A Nanobody Against the Hydrogenase Maturation Factor HypA

The target is HypA from Gammaproteobacteria, a protein that helps deliver nickel to hydrogenases. The site comprises its C-terminal strand, a neighbouring strand, and the end of a helix with the loop that follows. All structures and binding outcomes described here are computer predictions, not measurements.

Target sequence: MHELSLCRALIDQLQQQAAVSGFSRVTQIWLEVGVLAAVVPEAMQFGFEAASHGTLAQGAQLHIIRLPAEAYCRACGVKTDIQQRYQPCPHCGEFQLEVVSGETLSVRELEVE

Starting nanobody sequence: QVQLQESGGGLVQAGGSLRLSCAASGSGIIILRMGWYRQAPGKQRELVAAIEIDGTKEYANSVKGRFTISRDNAANTVYLQMNSLKPEDTAVYYCNVRVEPPNGLKIKYWGQGTQVTVSS

The two are predicted to dock like this:
């Protein structure tokens, strides 16, 4: 499952951060997820619970924050919010949108012990 | 490694005063928010007071006018002056800090707590 692999990568990132910052347990995580990152929040929650078992993040609460996506239309030059990677420009109707943001997944904040 | 050192708790008679302090140590960090929470037996941990790096303060309604929060940015230390103490203020008081290490990730840390007991 794509989300499970992302959760394992997240936990590896948390372990690396713990070595640098000197904490031993994570209790809460705020994760920013772009709307185009192809992530299902419910699957992410389920995958996180499974992947975190036996790790520094076991029992941690995962908060998922959805971020909007933006694209630039190469036909008319308008920058616009988008919901899907392949949609027509809402201003001119051409299929010339170039995605500029909304494809990322990153940790915003941790609560630790 | 970020470490928090709390001090200033103890036993005091009702109407008395205590001053709590919490010193945060660590290299290369920015401390965005410092504050105090408290937890009485059988109750959930609740915010008492917090102060942002820009000096903006927040107080619980139950302590407004009696408690004053301040911070010394050079010492990375937060203080809570507690006046007109009541038996209902009896709790373990926890220091909490939100830090930003060089990579921009925000991390919240808790202290181990200091006991405040107010006798009637």
């Amino acid at each position: 499952m794509h989300e499970l692999s992302l959760c394992r990568a997240l936990i590896d990132q948390l372990q690396q951060q713990a070595a640098v910052s000197g904490f031993s347990r994570v209790t809460q995580i705020w994760l920013e997820v772009g709307v185009l990152a192809a992530v299902v929040p419910e699957a992410m929650q389920f995958g996180f619970e499974a992947a975190s078992h036996g790790t520094l993040a076991q029992g941690a609460q995962l908060h998922i924050i959805r971020l909007p996506a933006e694209a630039y239309c190469r036909a008319c030059g308008v920058k616009t919010d988008i919901q899907q990677r392949y949609q027509p420009c809402p201003h001119c109707g051409e299929f010339q949108l170039e995605v500029v943001s909304g494809e990322t997944l990153s940790v915003r904040e941790l609560e630790v012990e | 490694q970020v470490q928090l050192q709390e001090s200033g708790g103890g036993l005091v008679q009702a109407g008395g005063s205590l001053r709590l302090s919490c010193a945060a140590s660590g290299s290369g960090i920015i401390i965005l928010r410092m504050g105090w929470y408290r937890q009485a037996p059988g109750k959930q941990r609740e915010l008492v007071a917090a102060i942002e790096i820009d000096g903006t303060k927040e107080y619980a309604n139950s302590v407004k006018g009696r408690f004053t929060i301040s911070r010394d940015n050079a010492a990375n230390t937060v203080y809570l002056q507690m006046n007109s103490l009541k038996p209902e203020d009896t709790a373990v008081y926890y220091c909490n800090v939100r830090v930003e290490p060089p990579n921009g990730l925000k991390i919240k840390y808790w202290g181990q707590g200091t006991q405040v007991t107010v006798s009637s």

Residues are numbered sequentially along each chain, not by an antibody scheme. In the starting design, the binder's CDR3 lies along target residues 107 to 112, pairing with that strand through the backbones of binder K106 and K108. Every change is made in the binder, and each variant is built on and compared with the reference, the best design up to that point.

The first change is K108R. The binder's lysine rests against target W30, E109 and E111, while its backbone hydrogen-bonds to target L110 and V112. Against the reference, K108R likely wins on binding, and it is carried forward. Arginine keeps these contacts and adds a salt bridge to target E109, probably because its longer side chain and broad guanidinium group reach the carboxylate more readily.

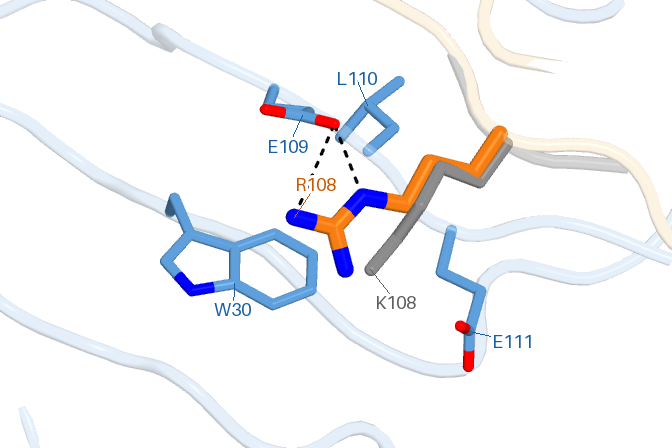
K108R beside target W30, E109, L110 and E111, with the old side chain in gray, the new one in orange and target residues in blue. Dashes in these pictures mark polar contacts in a single prediction; the description keeps to bonds found in a majority of the models.

P101N replaces a CDR3 proline that only grazes target Q17. It would seem to leave predicted affinity higher, and the variant becomes the reference. Asparagine merely brushes target Q17 and S21, and some contacts elsewhere disappear, including the hydrogen bond from binder N103 to target Q17. The contacts do not explain the gain, although removing proline may free the loop to settle differently.

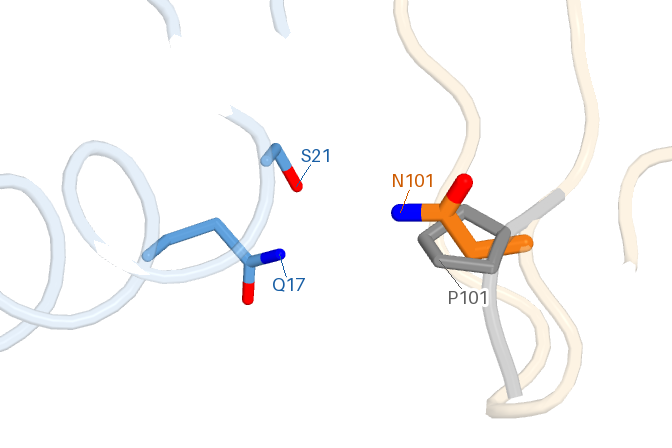
P101N with target Q17 and S21.

K106Y alters a CDR3 residue that leans on target E109 and pairs through its backbone with target R108 and L110. The calculations indicate that the change is about neutral toward complex formation, so the reference stands. Tyrosine makes the same contacts, suggesting that the lysine's charge contributes little.

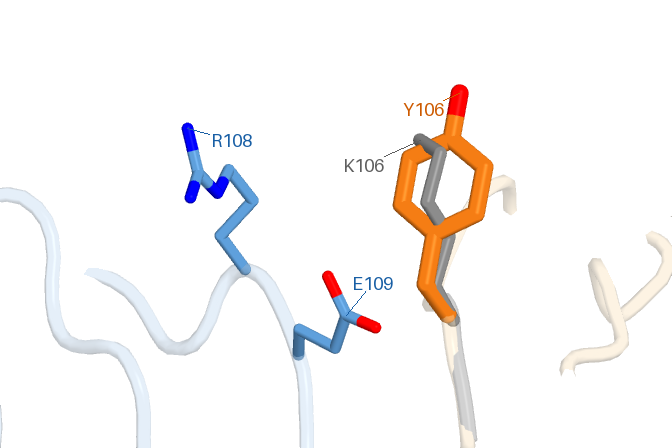
K106Y with target R108 and E109.

Y109G removes a CDR3 ring that lies against target V112. The variant is predicted to engage the target less strongly than the reference and is set aside. Glycine scarcely reaches the valine. The cost may come both from lost hydrophobic contact and from a more flexible backbone beside the paired strand.

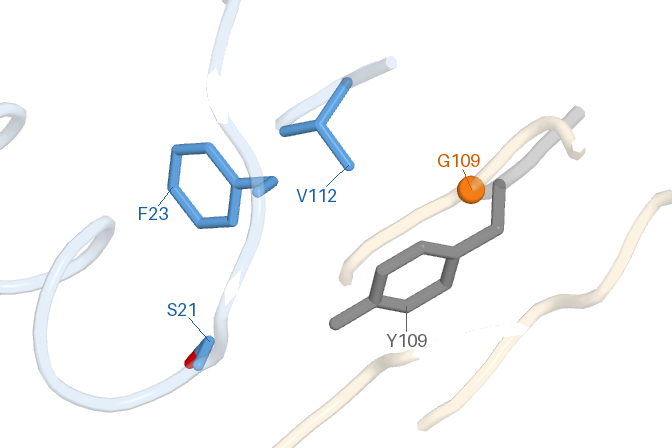
Y109G with target S21, F23 and V112.

R98Y, L105D and Y109T are made together in CDR3. Binder R98 forms a salt bridge with target E109, L105 sits against target Q17, V107 and L110, and Y109 touches target V112. With these changes, predicted affinity falls steeply. No reliable pose emerges, so new contacts cannot be described. Losing a salt bridge and placing an acid among nonpolar residues are both plausible causes, but neither is isolated.

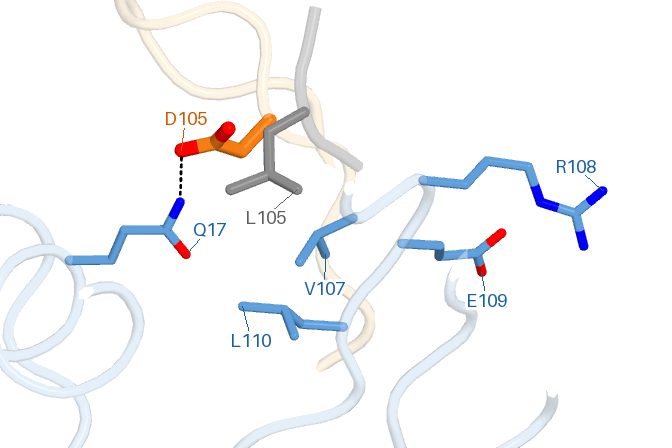
L105D with target Q17, V107, R108, E109 and L110.

K106R revisits the lysine that touches target E109 and pairs with target R108 and L110. The computed result for binding is near parity with the reference, which is retained. Arginine reproduces the contacts without adding a salt bridge. As with tyrosine, the position appears to contribute chiefly through its backbone.

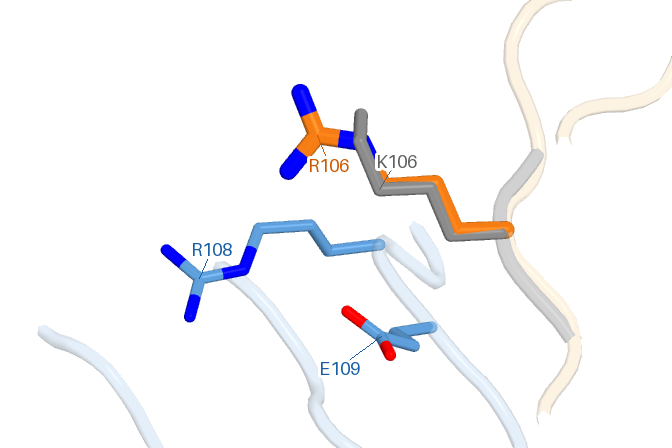
K106R with target R108 and E109.

R108M exchanges the binder arginine that bridges to target E109 and lies against target W30 and E111. Against the reference, it likely loses on binding. Methionine preserves the backbone pairing and touches target E111, but gives up W30 and E109. A long neutral chain seems a poor substitute for a cation between two glutamates.

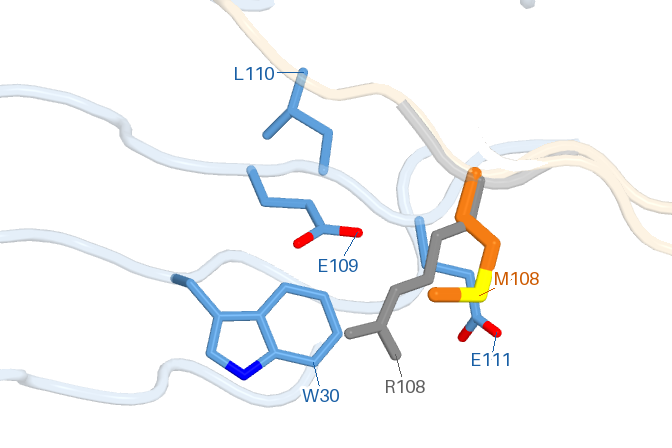
R108M with target W30, E109, L110 and E111.

The next variant combines L105Y, I107D and Y109I. Binder L105 contacts target Q17, V107 and L110, while binder I107 and Y109 both meet target V112. The combination would seem to leave predicted affinity far lower. The complex cannot be modelled with confidence. Burying an aspartate against a valine could be costly, as could crowding at binder position 105, but the three effects cannot be separated.

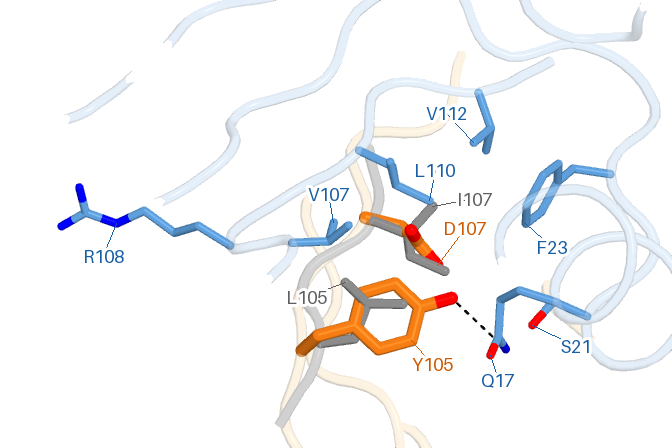
L105Y and I107D with target Q17, S21, F23, V107, L110 and V112.

R108N puts a short amide in place of the binder arginine that spans target W30, E109 and E111. The calculations indicate that it disfavors complex formation. Asparagine keeps the strand pairing and hydrogen-bonds to target E109 and the backbone of target L110, but no longer reaches W30. Neutral hydrogen bonds apparently do not make up for the lost charge and reach.

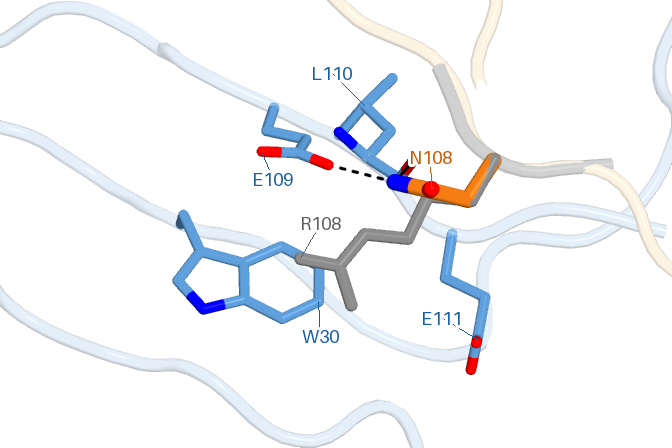
R108N with target W30, E109, L110 and E111.

R98S, I107V and R108K alter both binder arginines that bridge to target E109, along with the isoleucine against target V112. This variant is predicted to engage the target much less strongly than the reference. Serine makes no lasting contact, and lysine bridges to target E109 but loses W30. The new valine touches target F23, L110 and V112. Weaker anchoring around E109 may be responsible, though no single change can be blamed.

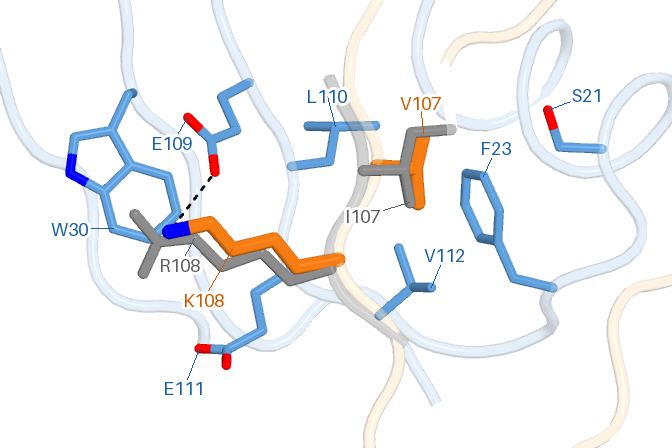
R108K and I107V with target F23, W30, E109, L110, E111 and V112.

R108Y introduces an aromatic ring where the binder's arginine meets target W30, E109 and E111. With this change alone, predicted affinity drops sharply, and no trustworthy pose is found. A rigid, uncharged ring presumably fits poorly between the glutamates, even with a tryptophan nearby.

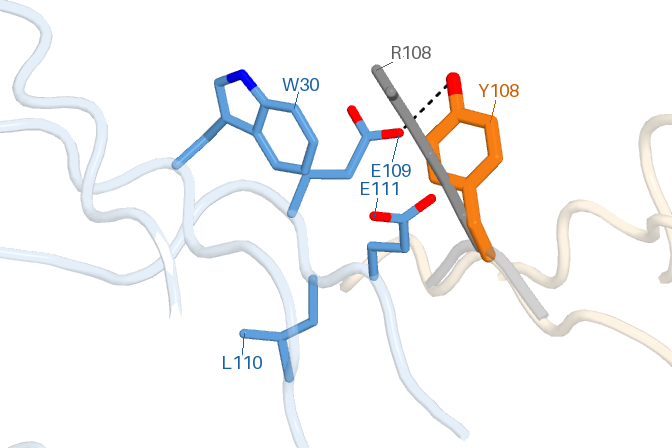
R108Y with target W30, E109, L110 and E111.

K57L, N101L and N103S are made together. Binder K57, in CDR2, has no lasting contact with the target. In CDR3, N101 brushes target Q17 and S21, and N103 brushes Q17. The computed result for binding is a gain over the reference, and all three changes are carried forward. Of the new side chains, only L101 touches the target, and just as lightly. However, binder framework residue W110 now pairs with the backbone of target V112 and rests against target E113. The benefit may therefore be indirect, through longer strand pairing, and cannot be assigned to one change.

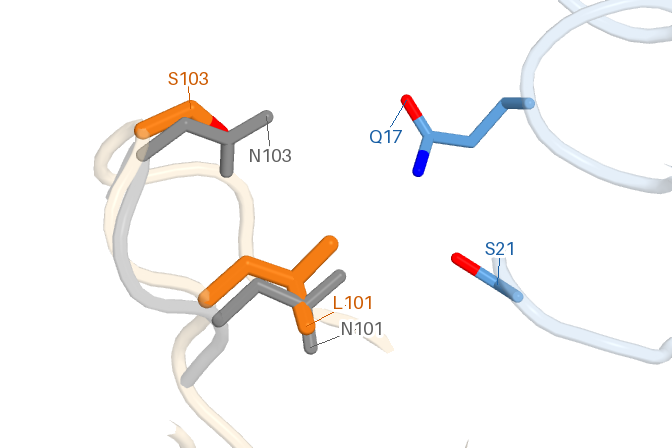
N101L and N103S with target Q17 and S21.

L105R, R108Y and Y109T are tested on this new reference. Here binder L105 contacts target Q17, V107, E109 and L110, and binder R108 bridges to target E109. Binder Y109 lies against target F23 and V112 and hydrogen-bonds to the backbone of target S21. The variant likely loses heavily on binding, and its pose is too uncertain to interpret. R108Y was damaging by itself on the previous reference, so little can be learned about its two companions.

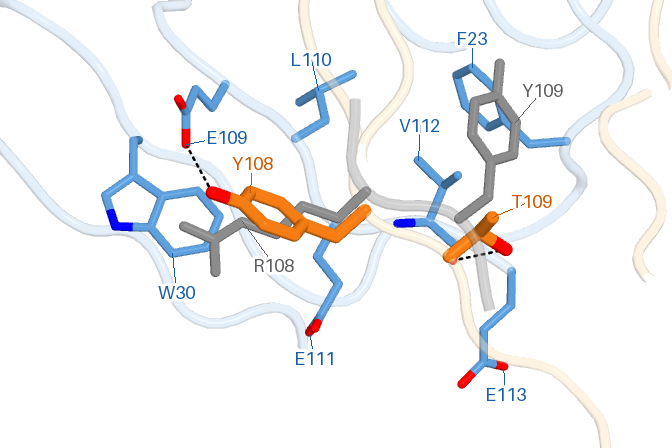
R108Y and Y109T with target F23, W30, E109, L110, E111 and V112.

R108K restores the starting lysine in place of the binder arginine that touches target W30, E109 and E111. It would seem to leave predicted affinity lower. Lysine still touches all three, but the salt bridge to target E109 disappears. This mirrors the first variant and suggests that the geometry of the charged group matters as well as its sign.

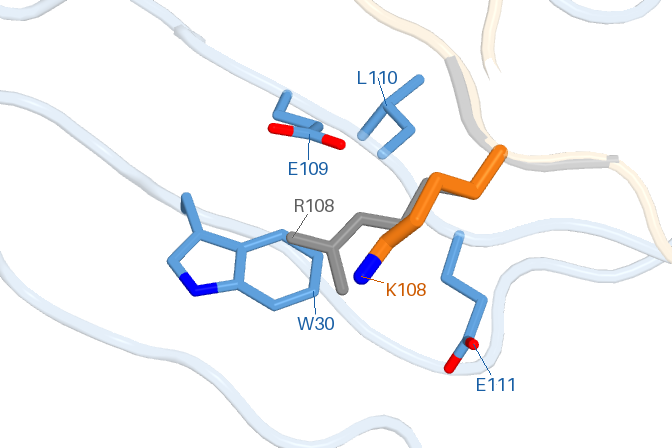
R108K with target W30, E109, L110 and E111.

T56S, K106L and R108K combine a CDR2 position lacking steady target contact with the two CDR3 residues that pair with the target strand and touch its E109. The calculations indicate that this set disfavors complex formation. Serine remains out of contact and leucine keeps the contacts of K106, but the salt bridge from binder position 108 is lost, and binder L105 no longer touches target E109. R108K alone could account for the decline.

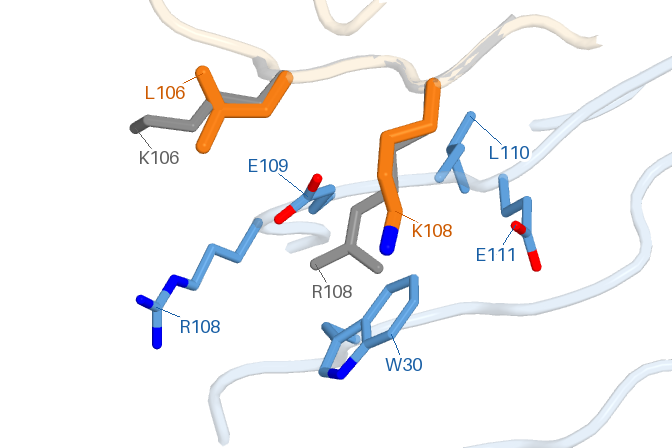
R108K and K106L with target W30, R108, E109, L110 and E111.

L101Q replaces the binder leucine that lightly touches target Q17 and S21. The variant is predicted to engage the target less strongly than the reference. Glutamine makes the same faint contacts, so these offer no explanation. The comparison does show that leucine is preferred to glutamine in this loop.

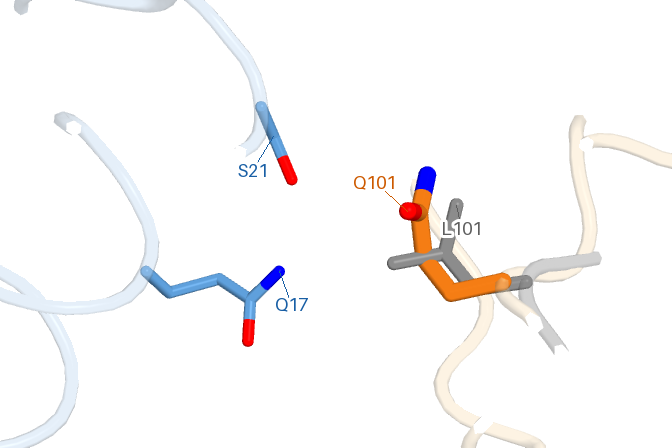
L101Q with target Q17 and S21.

I107R places a long, charged side chain where the binder's isoleucine meets target V112. With this change, predicted affinity falls markedly. Arginine hydrogen-bonds to target Q17 and S21 and touches target L110 and V112. Meanwhile, binder L105 loses target Q17 and V107, and binder V2 loses its backbone bond to target S21. The arginine seems to gain its polar contacts by displacing its neighbours from a largely nonpolar surface.

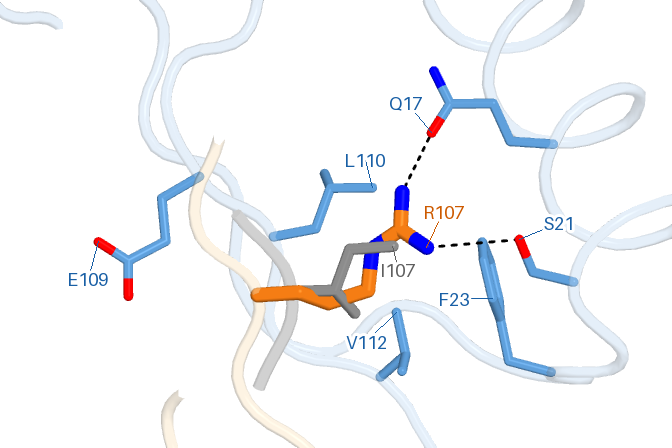
I107R with target Q17, S21, F23, L110 and V112.

R98K, L105F and Y109Q alter the binder's salt bridge to target E109, its leucine over target V107 and L110, and its tyrosine against target S21, F23 and V112. The computed result for binding is a large loss relative to the reference. Lysine keeps the salt bridge, but phenylalanine touches only target Q17 and L110, and glutamine only V112. Backbone bonds to target R108 and V112 are lost at opposite ends of the pairing. Poorer nonpolar fit may loosen the strand, although the individual changes are not resolved.

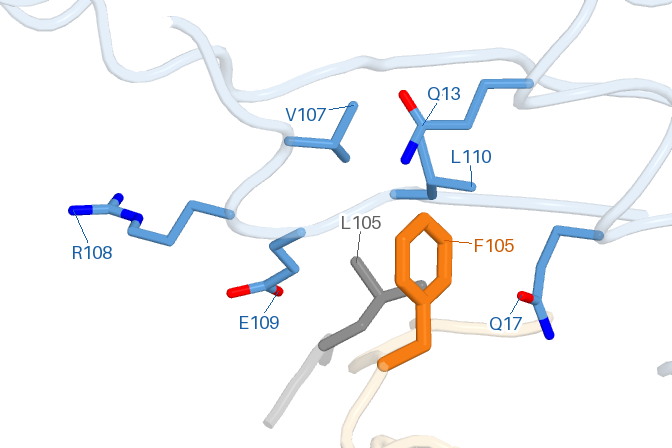
L105F with target Q13, Q17, V107, R108, E109 and L110.

R98G removes the binder side chain that forms a salt bridge with target E109. Against the reference, it likely loses on binding. Glycine has no lasting target contact, and although binder R108 gains a salt bridge to target E111, this appears not to compensate. Added backbone flexibility may also contribute.

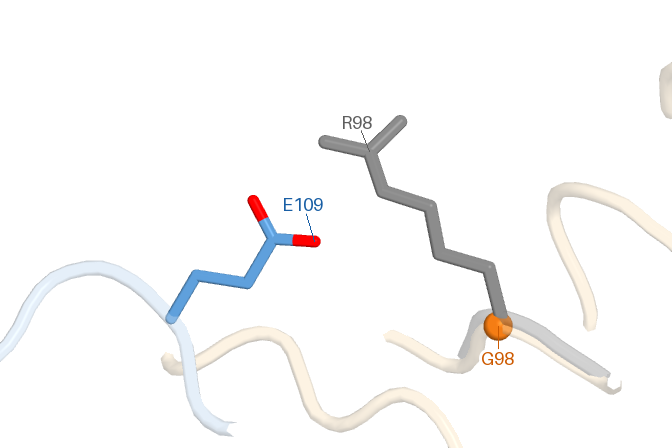
R98G with target E109.

The best design overall is the reference established by K57L, N101L and N103S. Relative to the start it carries K57L, P101L, N103S and K108R. It is predicted to bind far better than the starting nanobody, and its interface is modelled with confidence.

Final nanobody sequence: QVQLQESGGGLVQAGGSLRLSCAASGSGIIILRMGWYRQAPGKQRELVAAIEIDGTLEYANSVKGRFTISRDNAANTVYLQMNSLKPEDTAVYYCNVRVELPSGLKIRYWGQGTQVTVSS

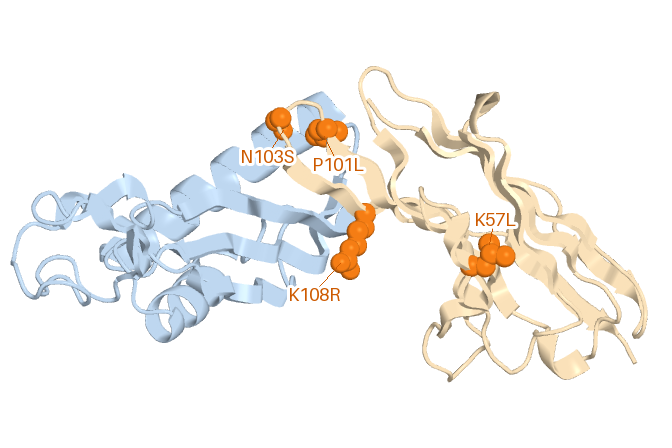
The final complex, with the target in pale blue, the binder in pale orange and the side chains that differ from the start as orange spheres.

The predictions favor a binder that extends the target's sheet, pairing the backbones of binder positions 106, 108 and 110 with target R108, L110 and V112. Around target E109 they favor two positive side chains, with arginine at binder positions 98 and 108. The preference at 108 is the best established: arginine combines a salt bridge with contact to target W30, and lysine, methionine, asparagine and especially tyrosine all fare worse.

Toward target V107, L110, V112 and F23, the predictions favor hydrophobic side chains, namely the binder's L105, I107 and Y109, although the evidence for L105 comes only from combined changes. Binder position 106 accepts lysine, arginine or tyrosine, while 101 does better with leucine than glutamine despite little direct contact. The changes to avoid are arginine at binder position 107, glycine at 98 or 109, and probably any substitution that gains local hydrogen bonds at the expense of the surrounding packing and backbone pairing.